# Editing a nanobody against a Ubiquitin Mut7-C domain-containing protein

The target was a Ubiquitin Mut7-C domain-containing protein from a marine sediment metagenome.

Target sequence: MKIKVHLFGKLKELFQEEKSGDSYCIVINAKHQDTIQDVIKKIGISPKEISHAFLNHQYSSLDRKAKDKARLALFGRDMALIYGQYFPKIKD

Starting nanobody, numbered sequentially: QVQLVESGGGLVQAGGSLRLSCAASGFTYSPLIMAWYRQAPGKEREWVAAIYIVGRRIKYADSVKGRFTISRDNAKNTVYLQMNSLKPEDTAVYYCYVLLTDEYWGQGTQVTVSA

The two are predicted to dock like this:
């Protein structure tokens, strides 16, 4: 299944040479059983580097299962105060 | 289609050096990541070093910082791991890893460091 991963802040700097736009998007394949944490590991990011994750615009824990054709937004610790305090966190 | 061929493994004494190579072929666009992992007997496979290709960022595991250097030949899809000051605890099968849309793994090359 395909997942669109949107990287914000310092996380996007891993993947782009020129700093342009608010985010950077990569597309990767995941297995049906993969969690957000499993996806993060594929791209060489430790769970401890993540401040916030959103799956299809819903604030989500890293143990939530990935979904086919989903939008996954990942925010680094440099963005820790942006959304987490205002939204309920969805868990599996 | 995608092929990863590791070479350069072998037996070396502690304090010695080895250089691993991974020749990658079968893709027409730039990978996101090229990396080395290792797996010691009875242990889980662990990340060692990675290059984020477009962003030109390099990350190392703490256990190898200052001793190992990952590099890439930009004209060829070949990634190298220069391993210096080798220790017996570096003994493992070393795997090449490439991330395109999918993950790809090499067959592994054995590195053995004797005391």
């Amino acid at each position: 299944m395909k997942i669109k991963v949107h990287l914000f802040g310092k996380l996007k700097e891993l993947f782009q040479e020129e700093k342009s736009g608010d985010s950077y998007c990569i597309v990767i394949n995941a297995k049906h059983q993969d969690t957000i944490q499993d996806v993060i590991k594929k791209i060489g990011i430790s769970p401890k580097e993540i401040s916030h994750a959103f799956l299809n615009h819903q604030y989500s824990s890293l143990d939530r299962k990935a979904k086919d054709k989903a939008r996954l937004a990942l925010f680094g610790r440099d963005m820790a105060l942006i959304y987490g305090q205002y939204f309920p966190k969805i868990k599996d | 289609q995608v092929q990863l061929v590791e070479s350069g493994g072998g037996l070396v004494q502690a304090g010695g050096s080895l250089r691993l190579s991974c020749a990658a072929s079968g893709f027409t666009y730039s990978p996101l990541i090229m990396a080395w992992y290792r797996q010691a007997p009875g242990k889980e496979r662990e990340w060692v070093a990675a290059i984020y290709i477009v962003g030109r960022r390099i990350k190392y595991a703490d256990s190898v910082k200052g001793r190992f250097t990952i590099s890439r030949d930009n004209a060829k899809n070949t990634v190298y791991l220069q391993m210096n000051s080798l220790k017996p605890e570096d003994t493992a099968v070393y795997y090449c890893y490439v991330l395109l849309t999918d993950e790809y793994w090499g067959q592994g090359t054995q590195v053995t460091v004797s005391a």

All structures and binding outcomes here were computed, and none was checked by experiment.

## Design 1: Y52L and D102E

With Y52L and D102E, the binder's predicted hold on the target was much weaker than in the starting baseline. In CDR2, Y52 had packed against target L14 and F15 and hydrogen-bonded to the backbone of I43 and G44, bonds a leucine side chain cannot make. In CDR3, D102 had hydrogen-bonded to target N29. No reliable pose emerged, and either edit could have been responsible.

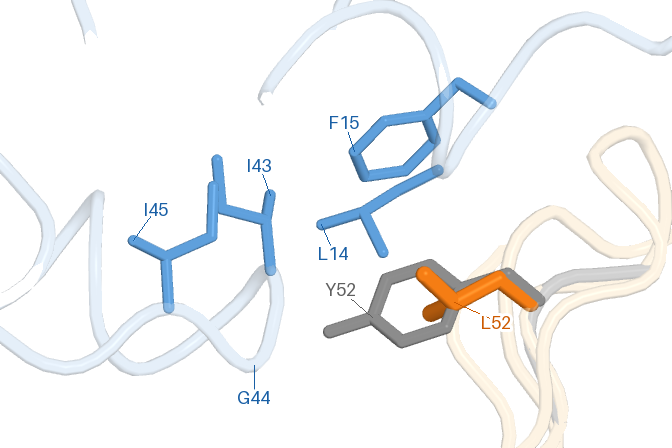
Y52L laid onto the baseline pose near target L14, F15, I43 and G44, with the old side chain gray, the new one orange and target residues blue. In every panel, a dashed line is a polar contact in that particular model; only those that persist from model to model count as bonds in the text.

## Design 2: G55R and Y97W

In silico, affinity with G55R and Y97W fell far below the baseline, and the binder's placement was uncertain. G55 in CDR2 had only grazed target E13 through E17, and arginine may have crowded that stretch. Tryptophan also lacked the hydroxyl with which Y97 in CDR3 could bond to the backbone of target K42.

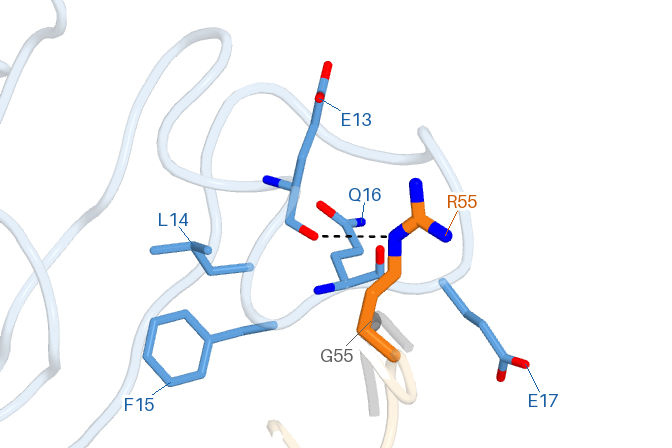
G55R beside target residues E13 through E17.

## Design 3: Y52G and T101H

Against the baseline, the Y52G/T101H variant lost heavily on predicted affinity. Glycine removed the whole ring that had rested on target L14 and F15. Histidine replaced a CDR3 threonine that had packed against target I28 and N29 and shared a backbone hydrogen bond with N29. No dependable pose was available to show either effect.

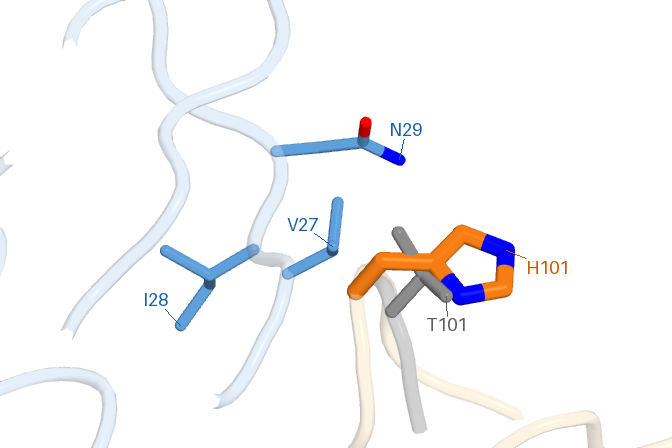
T101H beside target V27, I28 and N29.

## Design 4: T101F

The T101F variant was predicted to perform far worse than the baseline. The edit put a large aromatic ring where threonine had met the target strand at I28 and N29. The complex could not be modelled with confidence, so the contacts offered no explanation.

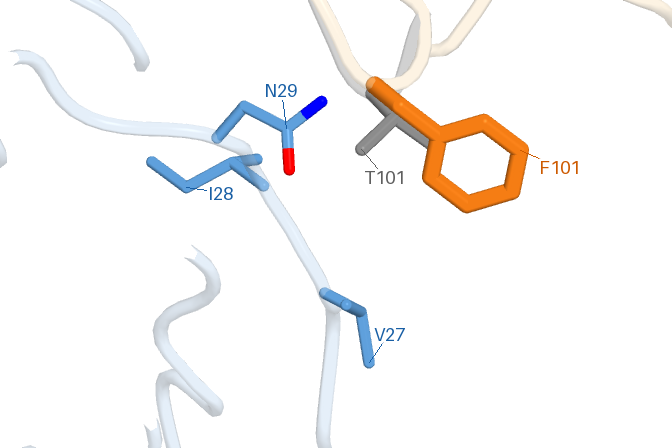
T101F beside target V27, I28 and N29.

## Design 5: Y52R and Y97S

The Y52R/Y97S variant showed much poorer computed binding and no trustworthy pose. Arginine brought a charge to the site facing hydrophobic target L14 and F15, while serine was probably too short to reach the K42 backbone as Y97 had. Either change could have hurt.

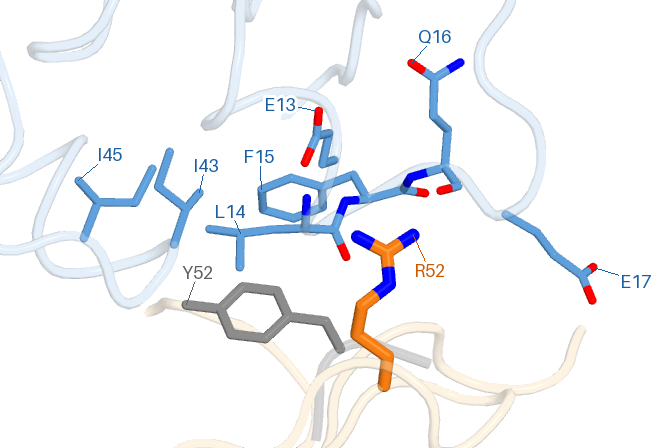
Y52R laid onto the baseline pose near target L14, F15, I43 and I45.

## Design 6: R56Y

In the R56Y variant, the binder's predicted grip was weaker. R56 in CDR2 had formed a salt bridge with E17 in a target loop, whereas tyrosine only packed against it. Neutral packing seemed a poor substitute for the charge pair in this background.

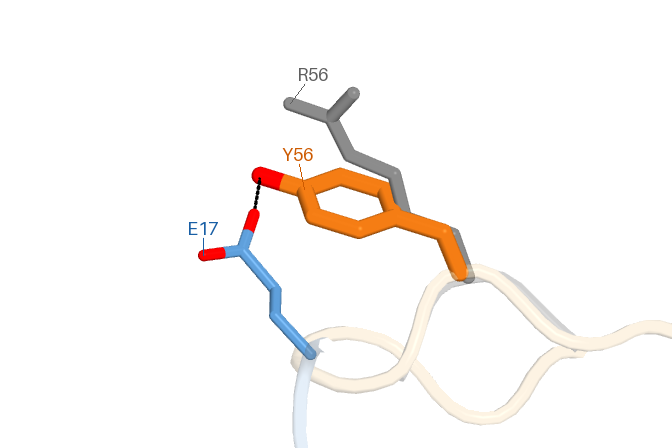
R56Y beside target E17.

## Design 7: V54Q and L100Y

Modelled affinity with V54Q and L100Y declined sharply from the baseline. V54 in CDR2 had only brushed target F15, Q16 and E17, and L100 in CDR3 had little contact with target I28. Such marginal contacts did not explain why the variant lacked a reliable pose.

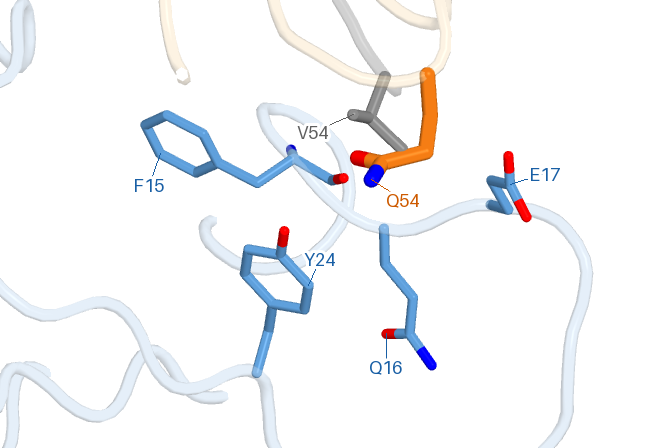
V54Q near target F15, Q16, E17 and Y24.

## Design 8: V54R

Against the baseline, the V54R variant won on predicted affinity. Like valine, arginine made only glancing contacts, now with target F15, E17 and Y24, while binder R56 gained packing against E17. Extra positive charge near that glutamate may have helped, though the contacts changed little. V54R was carried forward into the new baseline.

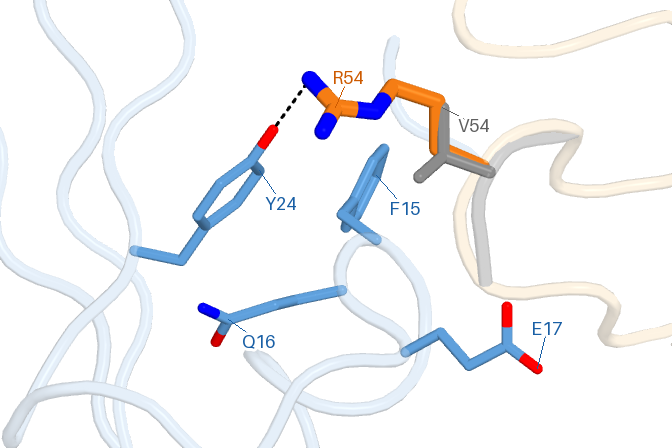
V54R near target F15, Q16, E17 and Y24.

## Design 9: L32Y and G55T

The L32Y/G55T variant performed better than the baseline in the prediction. In CDR1, L32 had packed against target I26, and the larger tyrosine covered both I26 and F15. Where G55 had hardly touched, threonine packed along target L14 through E17 and hydrogen-bonded to the L14 backbone.

Binder R56 lost its contacts with E17, but R57 engaged target E13 through packing, a salt bridge and a bond to its backbone. The closer fit plausibly outweighed the loss, although neither edit was tested alone. Both joined the baseline.

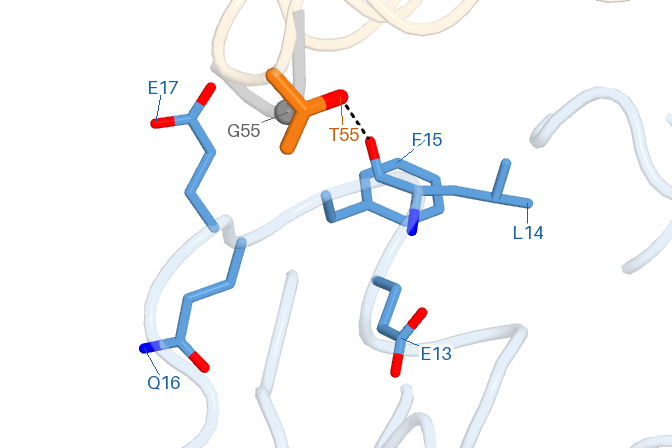
G55T beside target residues E13 through E17.

## Design 10: Y97W and E103Y

The Y97W/E103Y variant showed far poorer predicted binding. Both CDR3 positions faced K42 in a target helix. W97 lost the hydrogen bond to its backbone, and Y103 kept the packing but gave up the salt bridge. Binder L99 also lost contact with target I28. Aromatic bulk apparently could not replace the polar contacts around this lysine.

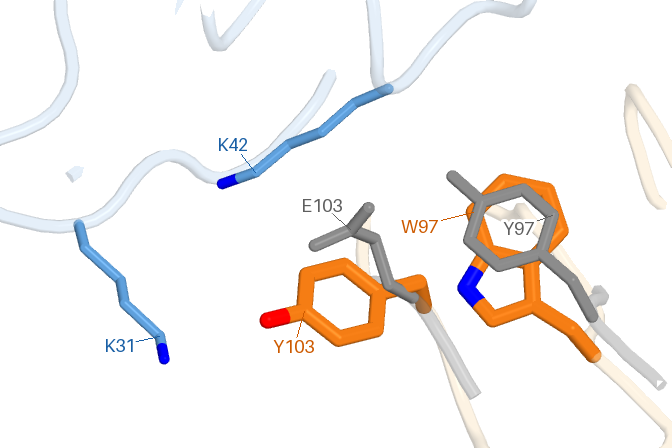
Y97W and E103Y near target K31 and K42.

## Design 11: I33R and Y97D

With I33R and Y97D, the binder's modelled hold was weaker. I33 in CDR1 had packed against target F15 and I43. Arginine gave that up and bonded to the K42 backbone, while the short D97 lost that bond and made no lasting contact. Gains elsewhere, including a bond from binder Y32 to the target V27 backbone, did not compensate. Lost hydrophobic packing was one likely cost.

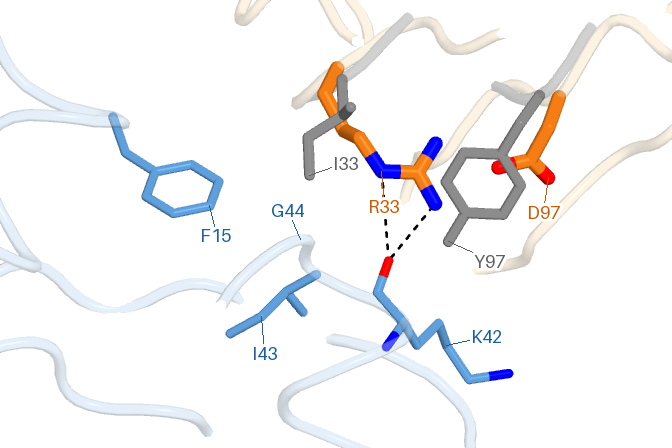
I33R and Y97D near target F15, K42, I43 and G44.

## Design 12: T55R

In silico, the T55R variant's affinity dropped far below the baseline. Arginine still packed along target L14 through E17, but traded the L14 backbone bond for bonds to the E13 and Q16 backbone. Binder R57 lost its packing and backbone bond with E13, and R54 lost a hydrogen bond to target Y24. The long side chain seemed to gain contacts at its neighbours' expense.

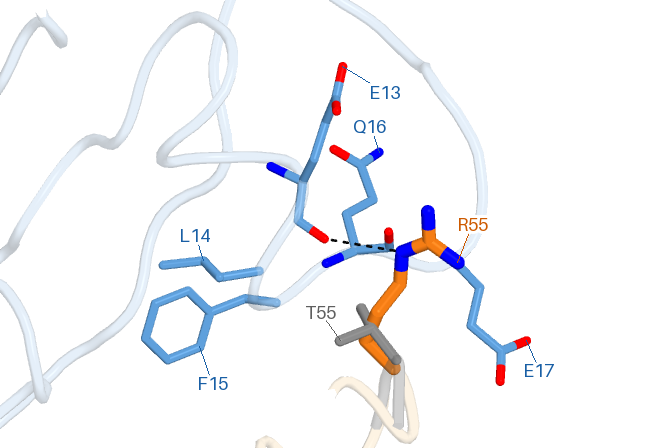
T55R beside target residues E13 through E17.

## Design 13: T101N and D102E

Against the baseline, the T101N/D102E variant lost on computed affinity. E102 reproduced the contacts of D102 with target N29. N101 kept the backbone bond to N29 but no longer packed against I28 or N29. That packing was the visible loss, though the two edits were not separated.

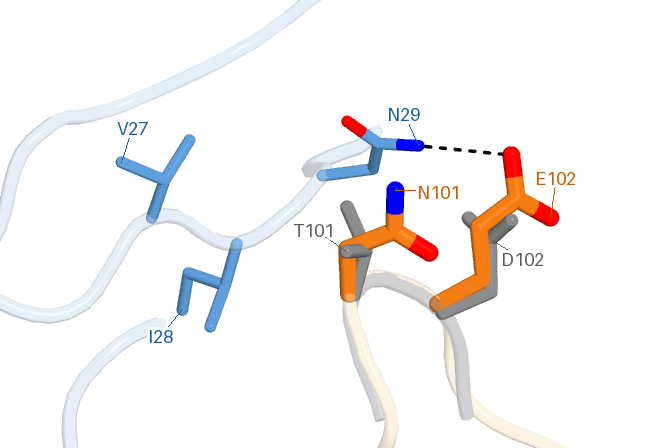
T101N and D102E beside target V27, I28 and N29.

## Design 14: Y32V and T55A

The Y32V/T55A variant was predicted to perform worse than the baseline. V32 touched target F15 but no longer reached I26. A55 retained packing only on F15 and Q16 and lost the L14 backbone bond. Binder R56 regained its salt bridge with E17, but R57 lost its own with E13, and I33 came away from F15. The smaller side chains probably left the interface underfilled.

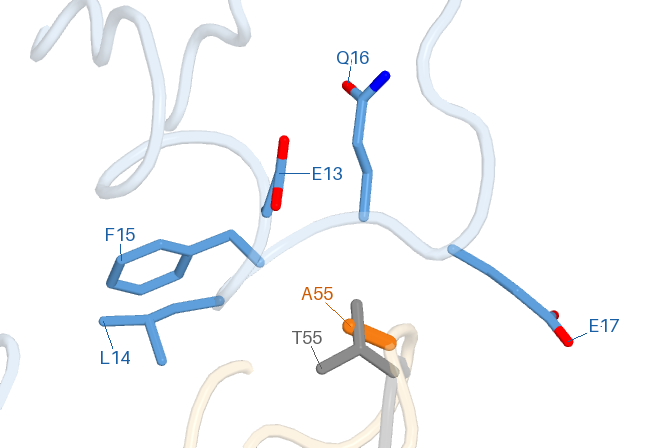
T55A beside target residues E13 through E17.

## Design 15: T55W

The T55W variant showed much poorer modelled binding. Tryptophan packed against target F15, Q16 and E17 but lost both the packing and the hydrogen bond at L14, and binder R57 lost its E13 salt bridge. New contacts from binder Y32 and Y37 did not make up for this, suggesting that the ring shifted the binder into a poorer fit.

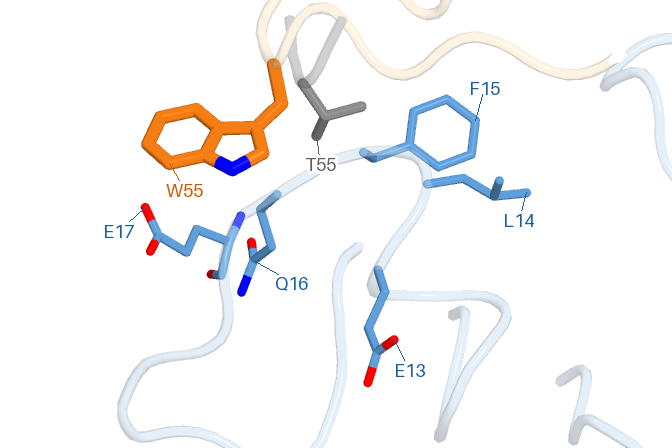
T55W beside target residues E13 through E17.

## Design 16: Y52K and R57G

With Y52K and R57G, the binder's predicted hold was far weaker, and no convincing pose remained. Lysine replaced the ring against target L14 and F15, while glycine removed the side chain that had engaged E13 and L14. Every replacement of Y52 had fared this way, which suggested an anchoring role, although each came with a second edit.

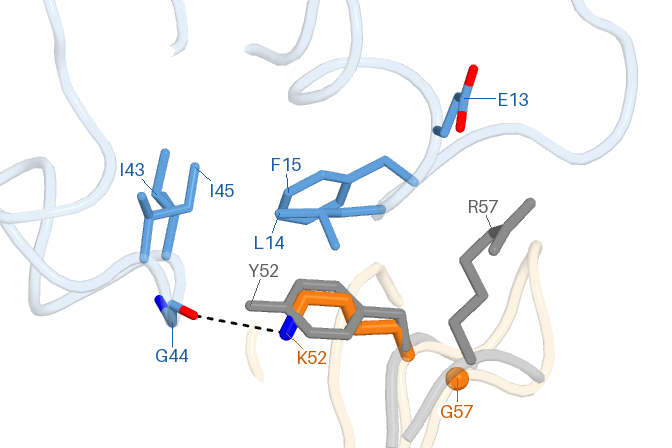
Y52K and R57G near target E13, L14, F15, I43 and G44.

## Design 17: T55K

Computed affinity with T55K declined steeply from the baseline. Lysine packed against target F15, Q16 and E17 but lost L14, and binder R57 lost its packing and salt bridge with E13. Every replacement of T55 had now forfeited the L14 backbone bond and some of R57's contact with E13. Threonine's compact shape and hydroxyl seemed to suit this site better than added charge or bulk.

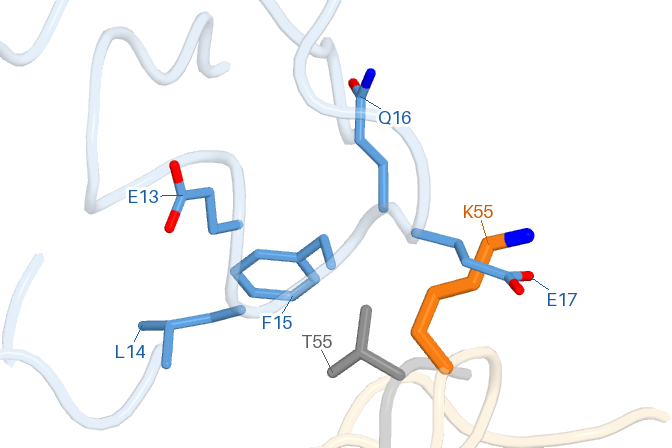
T55K beside target residues E13 through E17.

## Design 18: I33L and T101F

Against the baseline, the I33L/T101F variant won on predicted affinity. L33 kept contact with target I43 but left F15. F101 preserved threonine's packing and its backbone bond to N29, and extended onto target K2 and V27. Binder Y32 gained packing on I28 and a bond to the V27 backbone, while D102 lost its packing on N29.

Broader coverage of the target strands probably helped. However, T101F alone had fared very badly in the starting design, so any benefit seemed to depend on I33L, the earlier edits, or both. I33L and T101F joined the baseline.

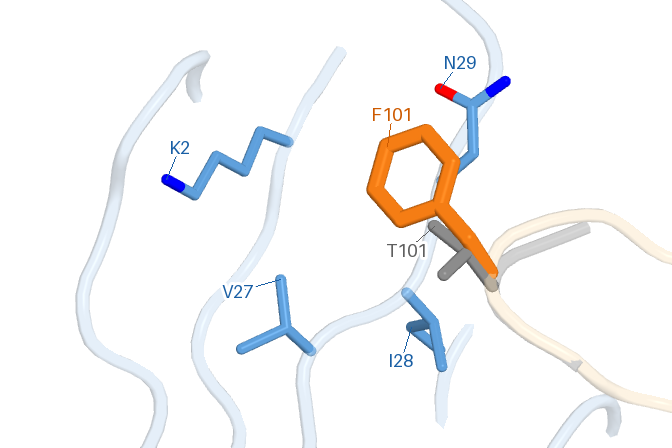
T101F beside target K2, V27, I28 and N29.

## Design 19: R54I and L100D

The R54I/L100D variant performed far worse than the baseline in the prediction and had no reliable pose. The isoleucine side chain could not replace R54's hydrogen bond to target Y24. Aspartate put a charge where L100 had lightly touched hydrophobic target V27 and I28. Either could have contributed.

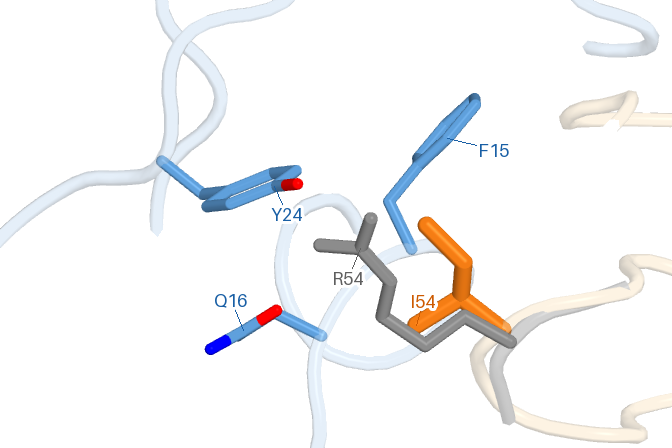
R54I laid onto the baseline pose near target F15, Q16 and Y24.

## The best design and what the target favors

Design 18 was the best overall, carrying L32Y, I33L, V54R, G55T and T101F. Its predicted binding was far better than the starting design's, and its interface was modelled with confidence.

Final sequence: QVQLVESGGGLVQAGGSLRLSCAASGFTYSPYLMAWYRQAPGKEREWVAAIYIRTRRIKYADSVKGRFTISRDNAKNTVYLQMNSLKPEDTAVYYCYVLLFDEYWGQGTQVTVSA

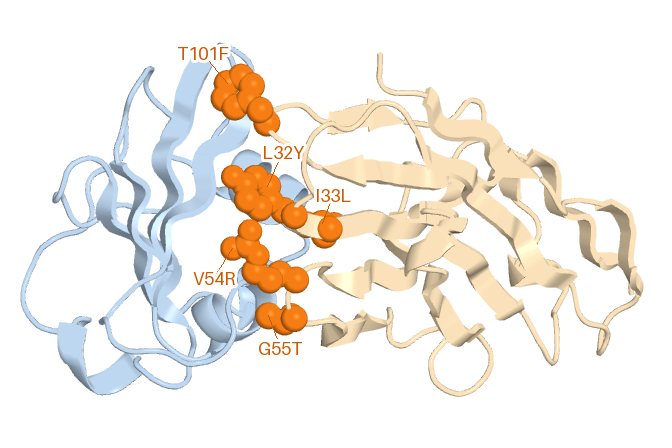
The final complex, with the target pale blue, the binder pale orange and side chains that differ from the start shown as orange spheres.

The predictions favored hydrophobic coverage of target L14, F15, I26, I28 and I43, combined with hydrogen bonds to the target backbone. Binder Y32 and Y52 each supplied both, with aliphatic L33 and L99 covering I43. F101 extended the packing along the V27–N29 strand, but was favored only alongside the other retained edits.

Position 55 favored a compact hydrogen-bonding side chain, with threonine reaching the target L14 backbone. Around it, arginine suited binder positions 54 and 57, facing target Y24 and E13. Binder Y97 and acidic E103 held target K42, while D102 bonded to N29. Binder K59 paired with target E49, though it was never varied.

The predictions argued against long or bulky residues at binder position 55, shrinking positions 32 and 55 together, and giving up the polar contacts with target K42. Designs that replaced Y52 or Y97, or removed the leucine at 100, all fared worse, though always with a second edit. Overall, the models favored added packing that left the neighbouring hydrogen bonds largely intact.